Mutating a minibinder against a bacterial 8-oxoguanine DNA glycosylase

A tyrosine on one of the target's helices offers both an aromatic ring to pack against and a hydroxyl for hydrogen bonding. It belongs to an 8-oxoguanine DNA glycosylase from Gammaproteobacteria, and the design facing it is a 66-residue minibinder with three helices. All structures and binding effects described here are computed, not measured.

Target sequence: MNHQRAYLTVGKSLIHFDIPHEHSEVVPGVKWGKIVAFPTVAYWLYTVLSKRLDNTNIQYKLGRSLHEEVGACLLGGHGIPAAVGLAAYEQLKSHGAFSGVAHSEEQLLEWLSQPIHLNGKDIKYRFAKQKATYLHHALKRLSEETPPTESGMALRNWLTEIKGIGLKTASWIARNWLDADDVAILDIHIYRAGLLGGFFDDNFTVEKDYLALEQRFIELAQAMEVRTSELDAVMWYEMQQSTSVKRLLEYREQLKNGLVDSGTVIRRVPKKRKADTEQLALI

Starting binder: MTKEEAKEMLAQALRQAKYVLGMPKEDAYDIFDRIVEENEGLSDEEFIKKILKKQKKVIKIIQENQ

The predicted pose of the binder on its target:
Amino acid sequence: MNHQRAYLTVGKSLIHFDIPHEHSEVVPGVKWGKIVAFPTVAYWLYTVLSKRLDNTNIQYKLGRSLHEEVGACLLGGHGIPAAVGLAAYEQLKSHGAFSGVAHSEEQLLEWLSQPIHLNGKDIKYRFAKQKATYLHHALKRLSEETPPTESGMALRNWLTEIKGIGLKTASWIARNWLDADDVAILDIHIYRAGLLGGFFDDNFTVEKDYLALEQRFIELAQAMEVRTSELDAVMWYEMQQSTSVKRLLEYREQLKNGLVDSGTVIRRVPKKRKADTEQLALI
Amino acid sequence: MTKEEAKEMLAQALRQAKYVLGMPKEDAYDIFDRIVEENEGLSDEEFIKKILKKQKKVIKIIQENQ
Repeated sequence: MNHQRAYLTVGKSLIHFDIPHEHSEVVPGVKWGKIVAFPTVAYWLYTVLSKRLDNTNIQYKLGRSLHEEVGACLLGGHGIPAAVGLAAYEQLKSHGAFSGVAHSEEQLLEWLSQPIHLNGKDIKYRFAKQKATYLHHALKRLSEETPPTESGMALRNWLTEIKGIGLKTASWIARNWLDADDVAILDIHIYRAGLLGGFFDDNFTVEKDYLALEQRFIELAQAMEVRTSELDAVMWYEMQQSTSVKRLLEYREQLKNGLVDSGTVIRRVPKKRKADTEQLALI
Repeated sequence: MTKEEAKEMLAQALRQAKYVLGMPKEDAYDIFDRIVEENEGLSDEEFIKKILKKQKKVIKIIQENQ
């Protein structure tokens, strides 16, 4: 079969280029899928290319030093709303926590235990004791050793030796700090994209198989001719915001269990609370 | 051109527009479905003309916001 045509508006021009046909394999066992079908591989390629044309330079770094980057990533993460993690980071930063001086665990806990001002309210950072311990270990290690920075993998591996820093957080720090493409930030959102896109297998989990899944993700990005970091970022952003992921996962489970066949059309949930932009009225 | 090719061109224009306008992808799908449903009763020739006219409008919006 031939190809599917992609169309992108660039300035005053409509350009086109060809992506392999939807049934063609991007890597062995993984099909491209249709460009407009969320969340196929072709969908993600088009998303990366569209974002490049937006000319928005994605700033991965959260801090101005590696100390700050480690702090920002440790204070955020799973189970912590992004705004809360950032506010805790800014509060510690305002006390000089990331200046390169190795502060005691007790000092870090004291600063994290102070009310955090967010959106006109004072809130309590719920993980203050645990994060103070992790921050103490990480910041002390950074004050005593020069971390390797020759590659994302070297930095990531060094970081995982620090108590409280696992593979995901270490990969997040390394990707952000070094703009690295030899690591990937894998979480439930990327894992789900892999299941739905066919490039991850149910027999693997992020918790048990991080490095194997990471290698598959990097190979996918290479076959798509995009950077690992840009693919990771666009997938994470859309997957965590999508209202259709649950329904798609349920359909995938039904298909696996023989409750539907592969020809069954996946229906979108009818909209009850459609969000219209002003420009939707013009179409 | 075919009806499916015209629909694909509209769908992709809406996909690009979602990034330029910052709208959720579900809104782009909903606009696509509405346009297709409104025109399902037309002959193939008239359907294609209507869909491409909508695609051109979406392209203009992209250009005005880039």

That tyrosine is the target's Tyr46, touched by Gln12 and Arg15 of binder helix 1. Helix 2 lies against the target's loops around Phe38, Ser242 and Arg268, while helix 3 reaches its strand residue Thr9 and its C-terminal Ile283. Each trial mutates the baseline, meaning the best design so far.

Trial 1 makes K25H in helix 2, and predicted affinity rises sharply. Like the lysine, the histidine packs on the target's Phe38 and hydrogen-bonds to its Ser242. The neighboring binder residue Glu26 now engages Ser242 too, and binder Tyr19 packs on the target's Glu238. A compact ring may seat this end of the helix better than a flexible lysine, though the contacts hardly explain so large a gain. K25H enters the baseline.

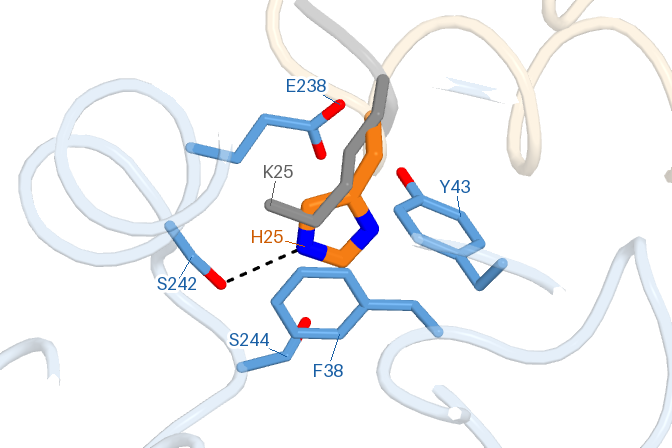
K25H beside target Phe38 and Ser242, with the old side chain gray, the new one orange and target residues blue. Throughout, dashed lines are the polar contacts of just the one model drawn; some don't hold up in repeat predictions, and the text doesn't count them.

Trial 2, I61N in helix 3, is predicted to be deleterious. The isoleucine packs on the target's Gln279 and Ile283, whereas the asparagine hydrogen-bonds to the backbone of its Leu282. Binder Leu21 and Met23 also lose their packing on target Leu280. An exposed hydrogen bond probably repays little of the lost nonpolar contact, and Ile61 stays.

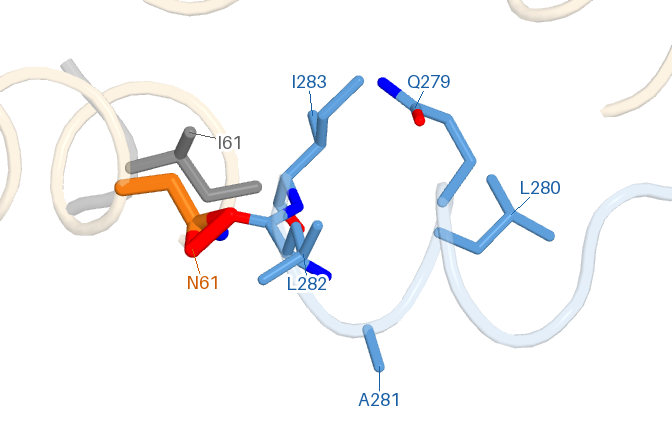
I61N with target residues Gln279 through Ile283.

Trial 3 places Q12L in helix 1, and predicted affinity falls. Leucine keeps the packing on the target's Ala6, Ile35 and Tyr46 and adds Val36. However, it cannot make the glutamine's side-chain hydrogen bonds to the target backbone at Arg5 and Tyr7. Those backbone groups appear to need a polar partner, so the baseline retains Gln12.

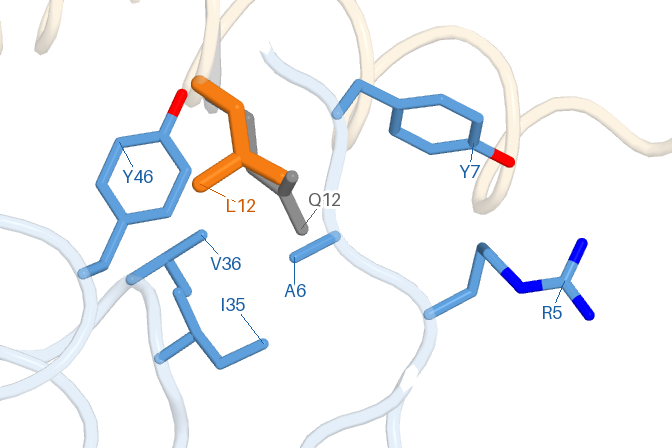
Q12L among target Arg5, Ala6, Tyr7, Ile35, Val36 and Tyr46.

With M23Q/K54Y in trial 4, the design is predicted to bind more tightly. In the loop after helix 1, Gln23 only brushes the target's Leu280, on which the methionine packed. In helix 3, Tyr54 packs on target Ile283 as the lysine did. Elsewhere, binder Arg15 gains a hydrogen bond to the target's Tyr43 and a salt bridge to its Glu238, which binder Lys18 and Tyr19 no longer bond with. This rearrangement may account for the gain, but neither mutation can be credited alone. Both are carried forward.

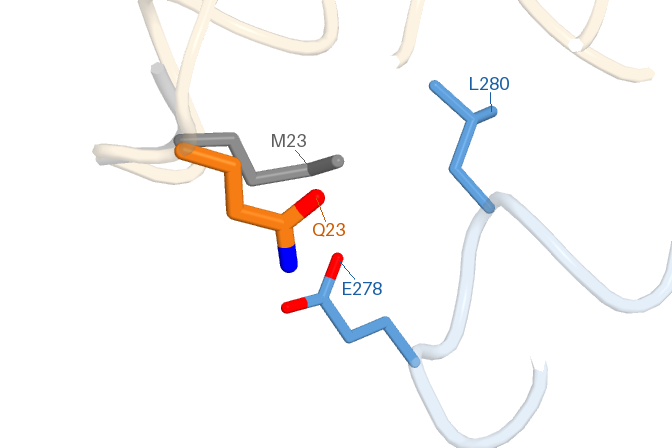
M23Q near target Glu278 and Leu280.

Trial 5, L14I/E26N, is predicted to be neutral. Binder position 14, in helix 1, has no lasting target contact with either side chain. Glu26 hydrogen-bonds to the target's Ser242, Thr243 and Ser244, while the shorter, uncharged asparagine only grazes that loop. Binder Tyr29 also loses its hydrogen bonds to the target backbone at Val36 and Phe38. New packing by binder Tyr19 and Leu21 may compensate, although the tolerance is surprising. The baseline stands.

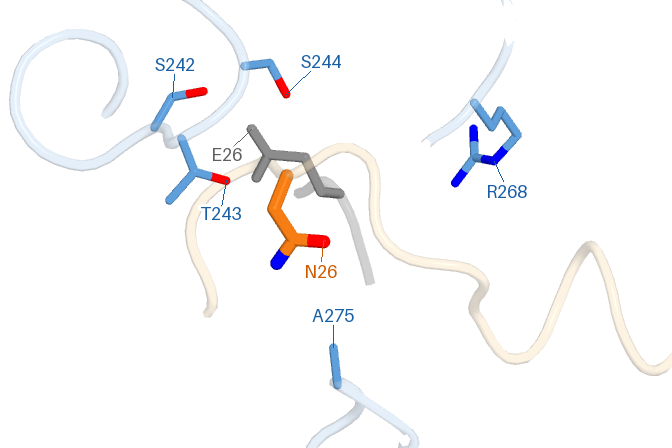
E26N beside target Ser242, Thr243, Ser244 and Arg268.

In trial 6, E8H/P24K, predicted affinity decreases steeply. His8 in helix 1 packs on the target's Val36, which the glutamate hardly reached. Lys24 loses the proline's faint contact with target Gln241. Binder Arg15 gives up its salt bridge to target Glu238, and binder Gln12 comes off Val36. Removing proline could loosen the loop leading into helix 2, but the two mutations cannot be separated, and both are dropped.

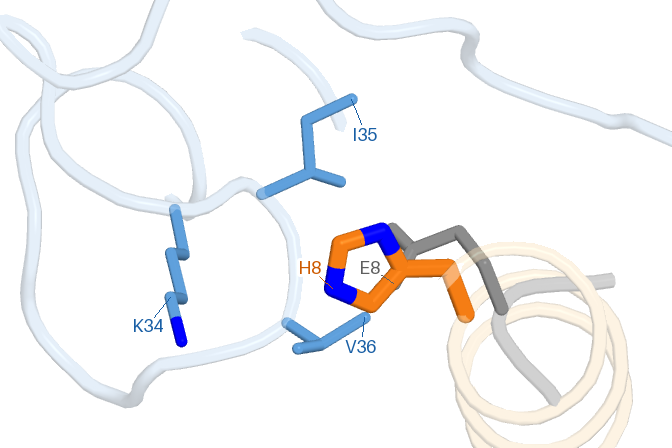
E8H next to target Lys34, Ile35 and Val36.

Trial 7 combines A11G/D33R and leaves predicted affinity about level. Glycine in helix 1 loses most of the alanine's packing on target Val36. Asp33 in helix 2 forms a salt bridge with target Arg268 in the starting design but has no steady contact in this baseline, and arginine only skims that residue. Neither original side chain seems essential, and the baseline is unchanged.

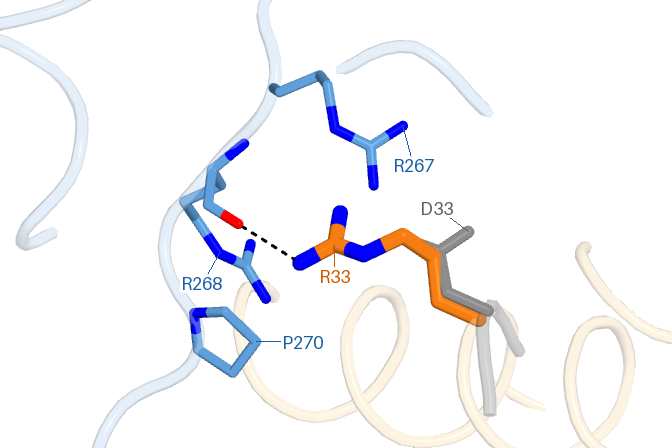
D33R near target Arg267, Arg268 and Pro270.

L21M/I35V, in trial 8, is also predicted to be neutral. At the end of helix 1, methionine grazes the target's Gln279 much as leucine does. In helix 2, valine loses the isoleucine's marginal contact with target Ile283. These conservative swaps at the rim of the interface probably alter too little to matter, and neither is kept.

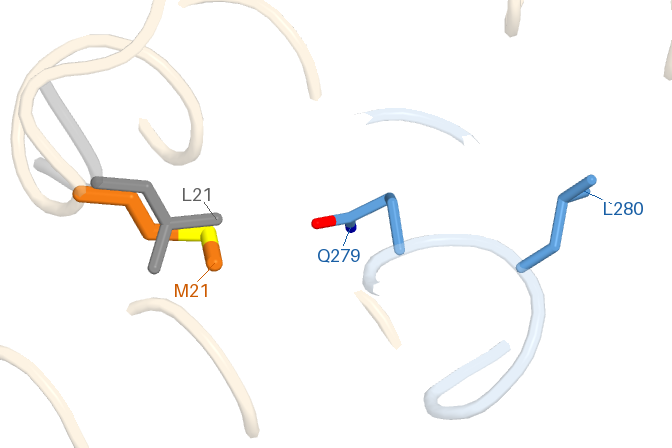
L21M beside target Gln279 and Leu280.

Trial 9 tests A11M alone, with no clear change in predicted affinity. Methionine packs on the target's Val36 just as alanine does, while binder Glu8 replaces Gln12 against that valine. The longer side chain finds no new partner, which suggests there is no pocket here to fill. Ala11 remains.

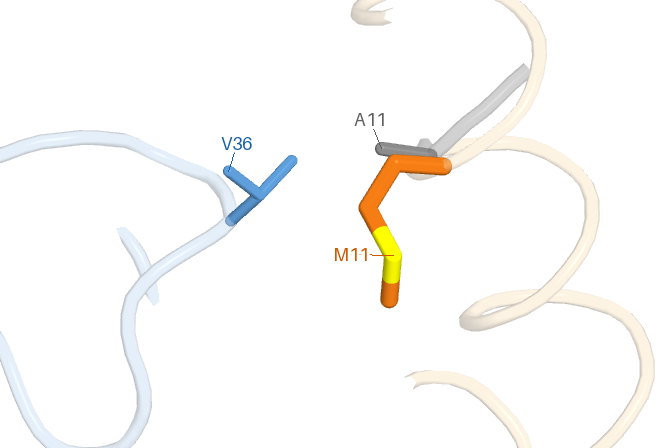
A11M against target Val36.

For E8N/I35Q in trial 10, predicted affinity holds steady. Asn8 lightly touches the target's Arg5, Tyr7 and Val36, and binder Gln35 makes no steady contact. Binder Gln12 again leaves Val36, evidently at little cost. Position 8 therefore seems not to need its negative charge. The pair is set aside.

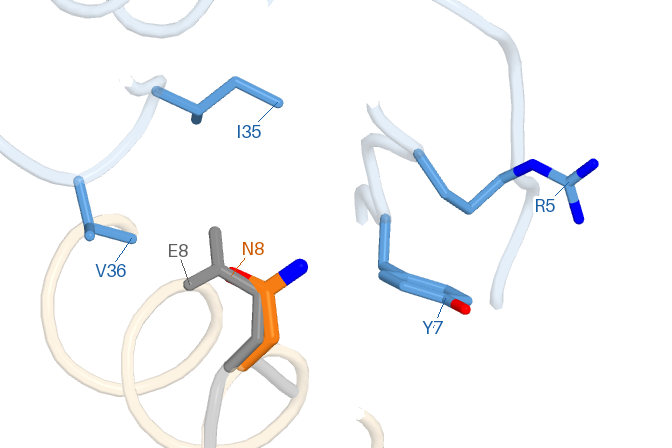
E8N near target Arg5, Tyr7, Ile35 and Val36.

Trial 11 introduces G22Q/Q66I, and the predicted effect is neutral. Like the glycine, Gln22 in the loop after helix 1 only brushes target Tyr237. At the binder's C terminus, isoleucine forfeits the glutamine's hydrogen bonds to the target backbone at Thr9 and Gly11. Binder Gln63 picks up one to the backbone of target Lys12, which may offset the loss. Neither mutation is adopted.

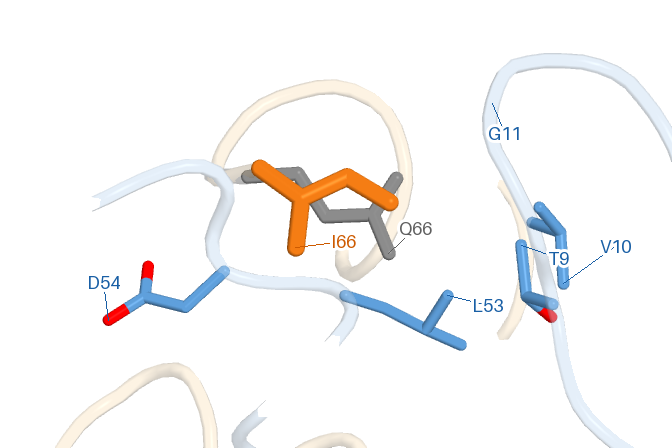
Q66I beside target Thr9, Val10, Gly11 and Leu53.

The E8D/Y19H variant of trial 12 is predicted to bind about as tightly as the baseline. Asp8 stays peripheral. Tyr19, late in helix 1, packs on the target's Thr47, Lys51, Tyr237 and Glu238. Histidine packs on Thr47, Ser50 and Lys51 and hydrogen-bonds to Glu238, while binder Asp30 loses its salt bridge to target Arg268. Gains and losses may cancel, and the baseline stays.

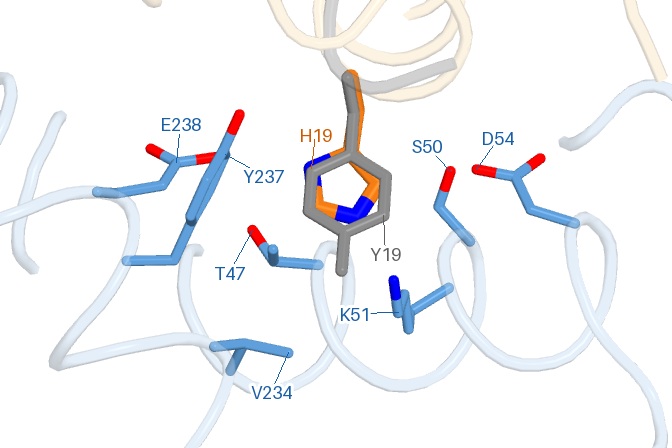
Y19H among target Thr47, Ser50, Lys51, Tyr237 and Glu238.

Trial 13, Y19I, is predicted to be beneficial. Isoleucine gives up the tyrosine's reach to target Tyr237 and Glu238 and settles along a single target helix, on Tyr46, Thr47, Ser50 and Lys51. A compact aliphatic side chain may fit this surface better than a ring, since even these polar residues offer carbon atoms to pack against. Y19I joins the baseline.

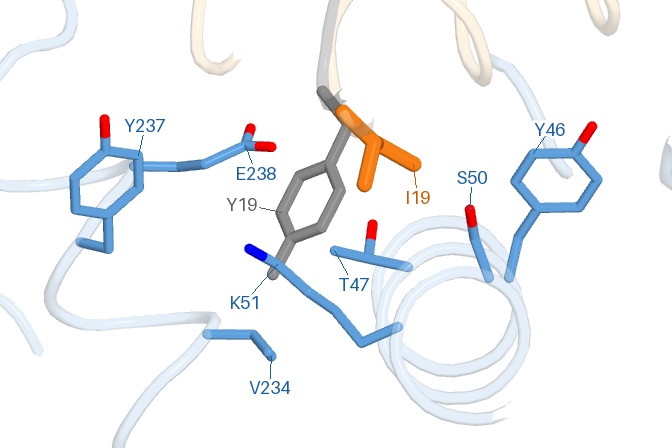
Y19I with target Tyr46, Thr47, Ser50, Lys51, Tyr237 and Glu238.

Trial 14 follows with I19L, and predicted affinity scarcely moves. Leucine packs only on the target's Thr47, while binder Val58 gains contact with target Ile283. The size and nonpolar character the two isomers share may thus matter more than the breadth of isoleucine's contacts. Ile19 is retained.

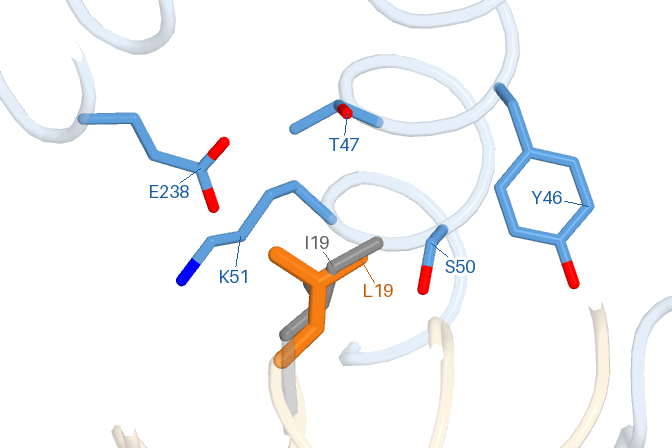
I19L beside target Tyr46, Thr47, Ser50 and Lys51.

After L14W/I61F in trial 15, the design is predicted to bind more weakly. Trp14 reaches the target's Gln279, Leu280 and Ile283 from a position that had no steady contact, and Phe61 packs on Ile283 as isoleucine does. Meanwhile binder Glu26 loses its hydrogen bond to target Thr243, and binder Tyr29 comes away from target Phe38. The added bulk may shift helix 2, although either ring could be responsible. Both are discarded.

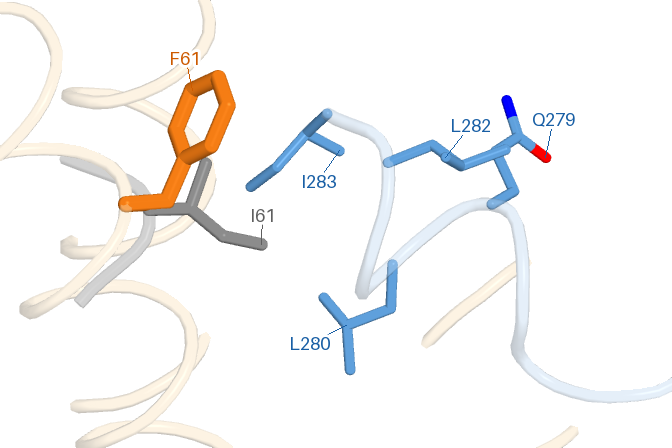
I61F near target Gln279, Leu280, Leu282 and Ile283.

Trial 16, Q12R, is predicted to be strongly deleterious. The variant cannot be placed on the target with confidence, so its contacts are unknown. Glutamine sits closely among the target's Ala6, Ile35, Val36 and Tyr46 while bonding to the backbone of its first strand. Arginine is plausibly too long and too highly charged for that space. Gln12 stays.

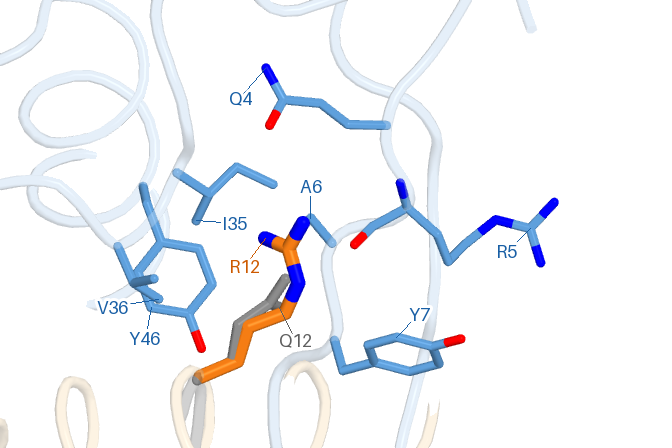
Q12R laid onto the earlier design's pose, with target Arg5, Ala6, Tyr7, Ile35, Val36 and Tyr46.

Trial 17 pairs I19M/E26Y, and predicted affinity decreases. Methionine keeps the packing on target Thr47, Ser50 and Lys51 but loses Tyr46, as does binder Gln16. Tyr26 packs on the target's Phe38 and Ser242 without the glutamate's hydrogen bonds. Because the E26N variant loses those bonds with no net penalty, tyrosine's bulk or the change at position 19 may be the cause. Neither mutation is kept.

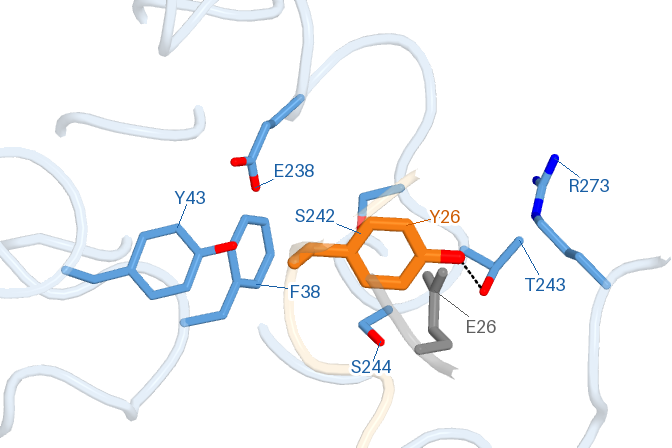
E26Y with the old binder laid onto the new pose, beside target Phe38, Ser242, Thr243 and Ser244.

The best design overall is the baseline from trial 13, carrying Y19I/M23Q/K25H/K54Y. Its modelled interface is confident, and it is predicted to bind far more tightly than the starting design.

Final binder: MTKEEAKEMLAQALRQAKIVLGQPHEDAYDIFDRIVEENEGLSDEEFIKKILKYQKKVIKIIQENQ

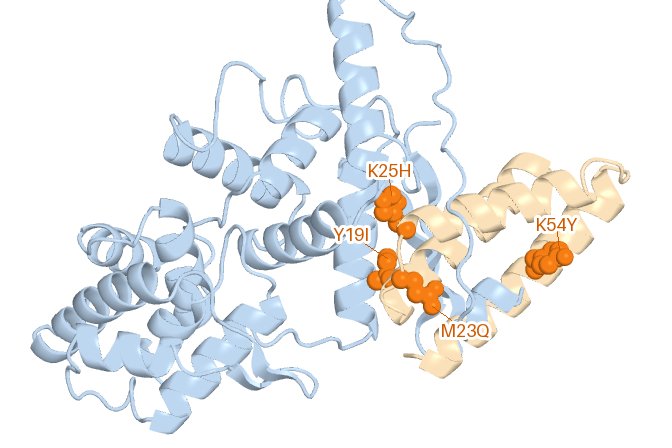
The final complex, with the target pale blue, the binder pale orange and side chains that differ from the start as orange spheres.

Against this target, the predictions favor a first helix that supplies glutamine at position 12 for the backbone of target Arg5 and Tyr7, and isoleucine or leucine at 19 against target Thr47. Between them, binder Arg15 engages the target's Tyr43, Tyr46, Thr47 and Glu238, and binder Gln16 its Leu8 and Thr9, though neither was mutated. In helix 2, histidine is strongly preferred to lysine at 25, beside target Phe38. Binder Glu26, Tyr29 and Asp30 meet the surrounding target loops, but their polar contacts can lapse without a net predicted loss. Helix 3 is better served by isoleucine than asparagine at 61, against target Ile283. Gln23 and Tyr54 are supported only as a pair, and binder positions 11, 21, 22, 33, 35 and 66 tolerate the changes tried. The predictions argue against leucine and especially arginine at 12, asparagine at 61, and the combinations E8H/P24K, L14W/I61F and I19M/E26Y.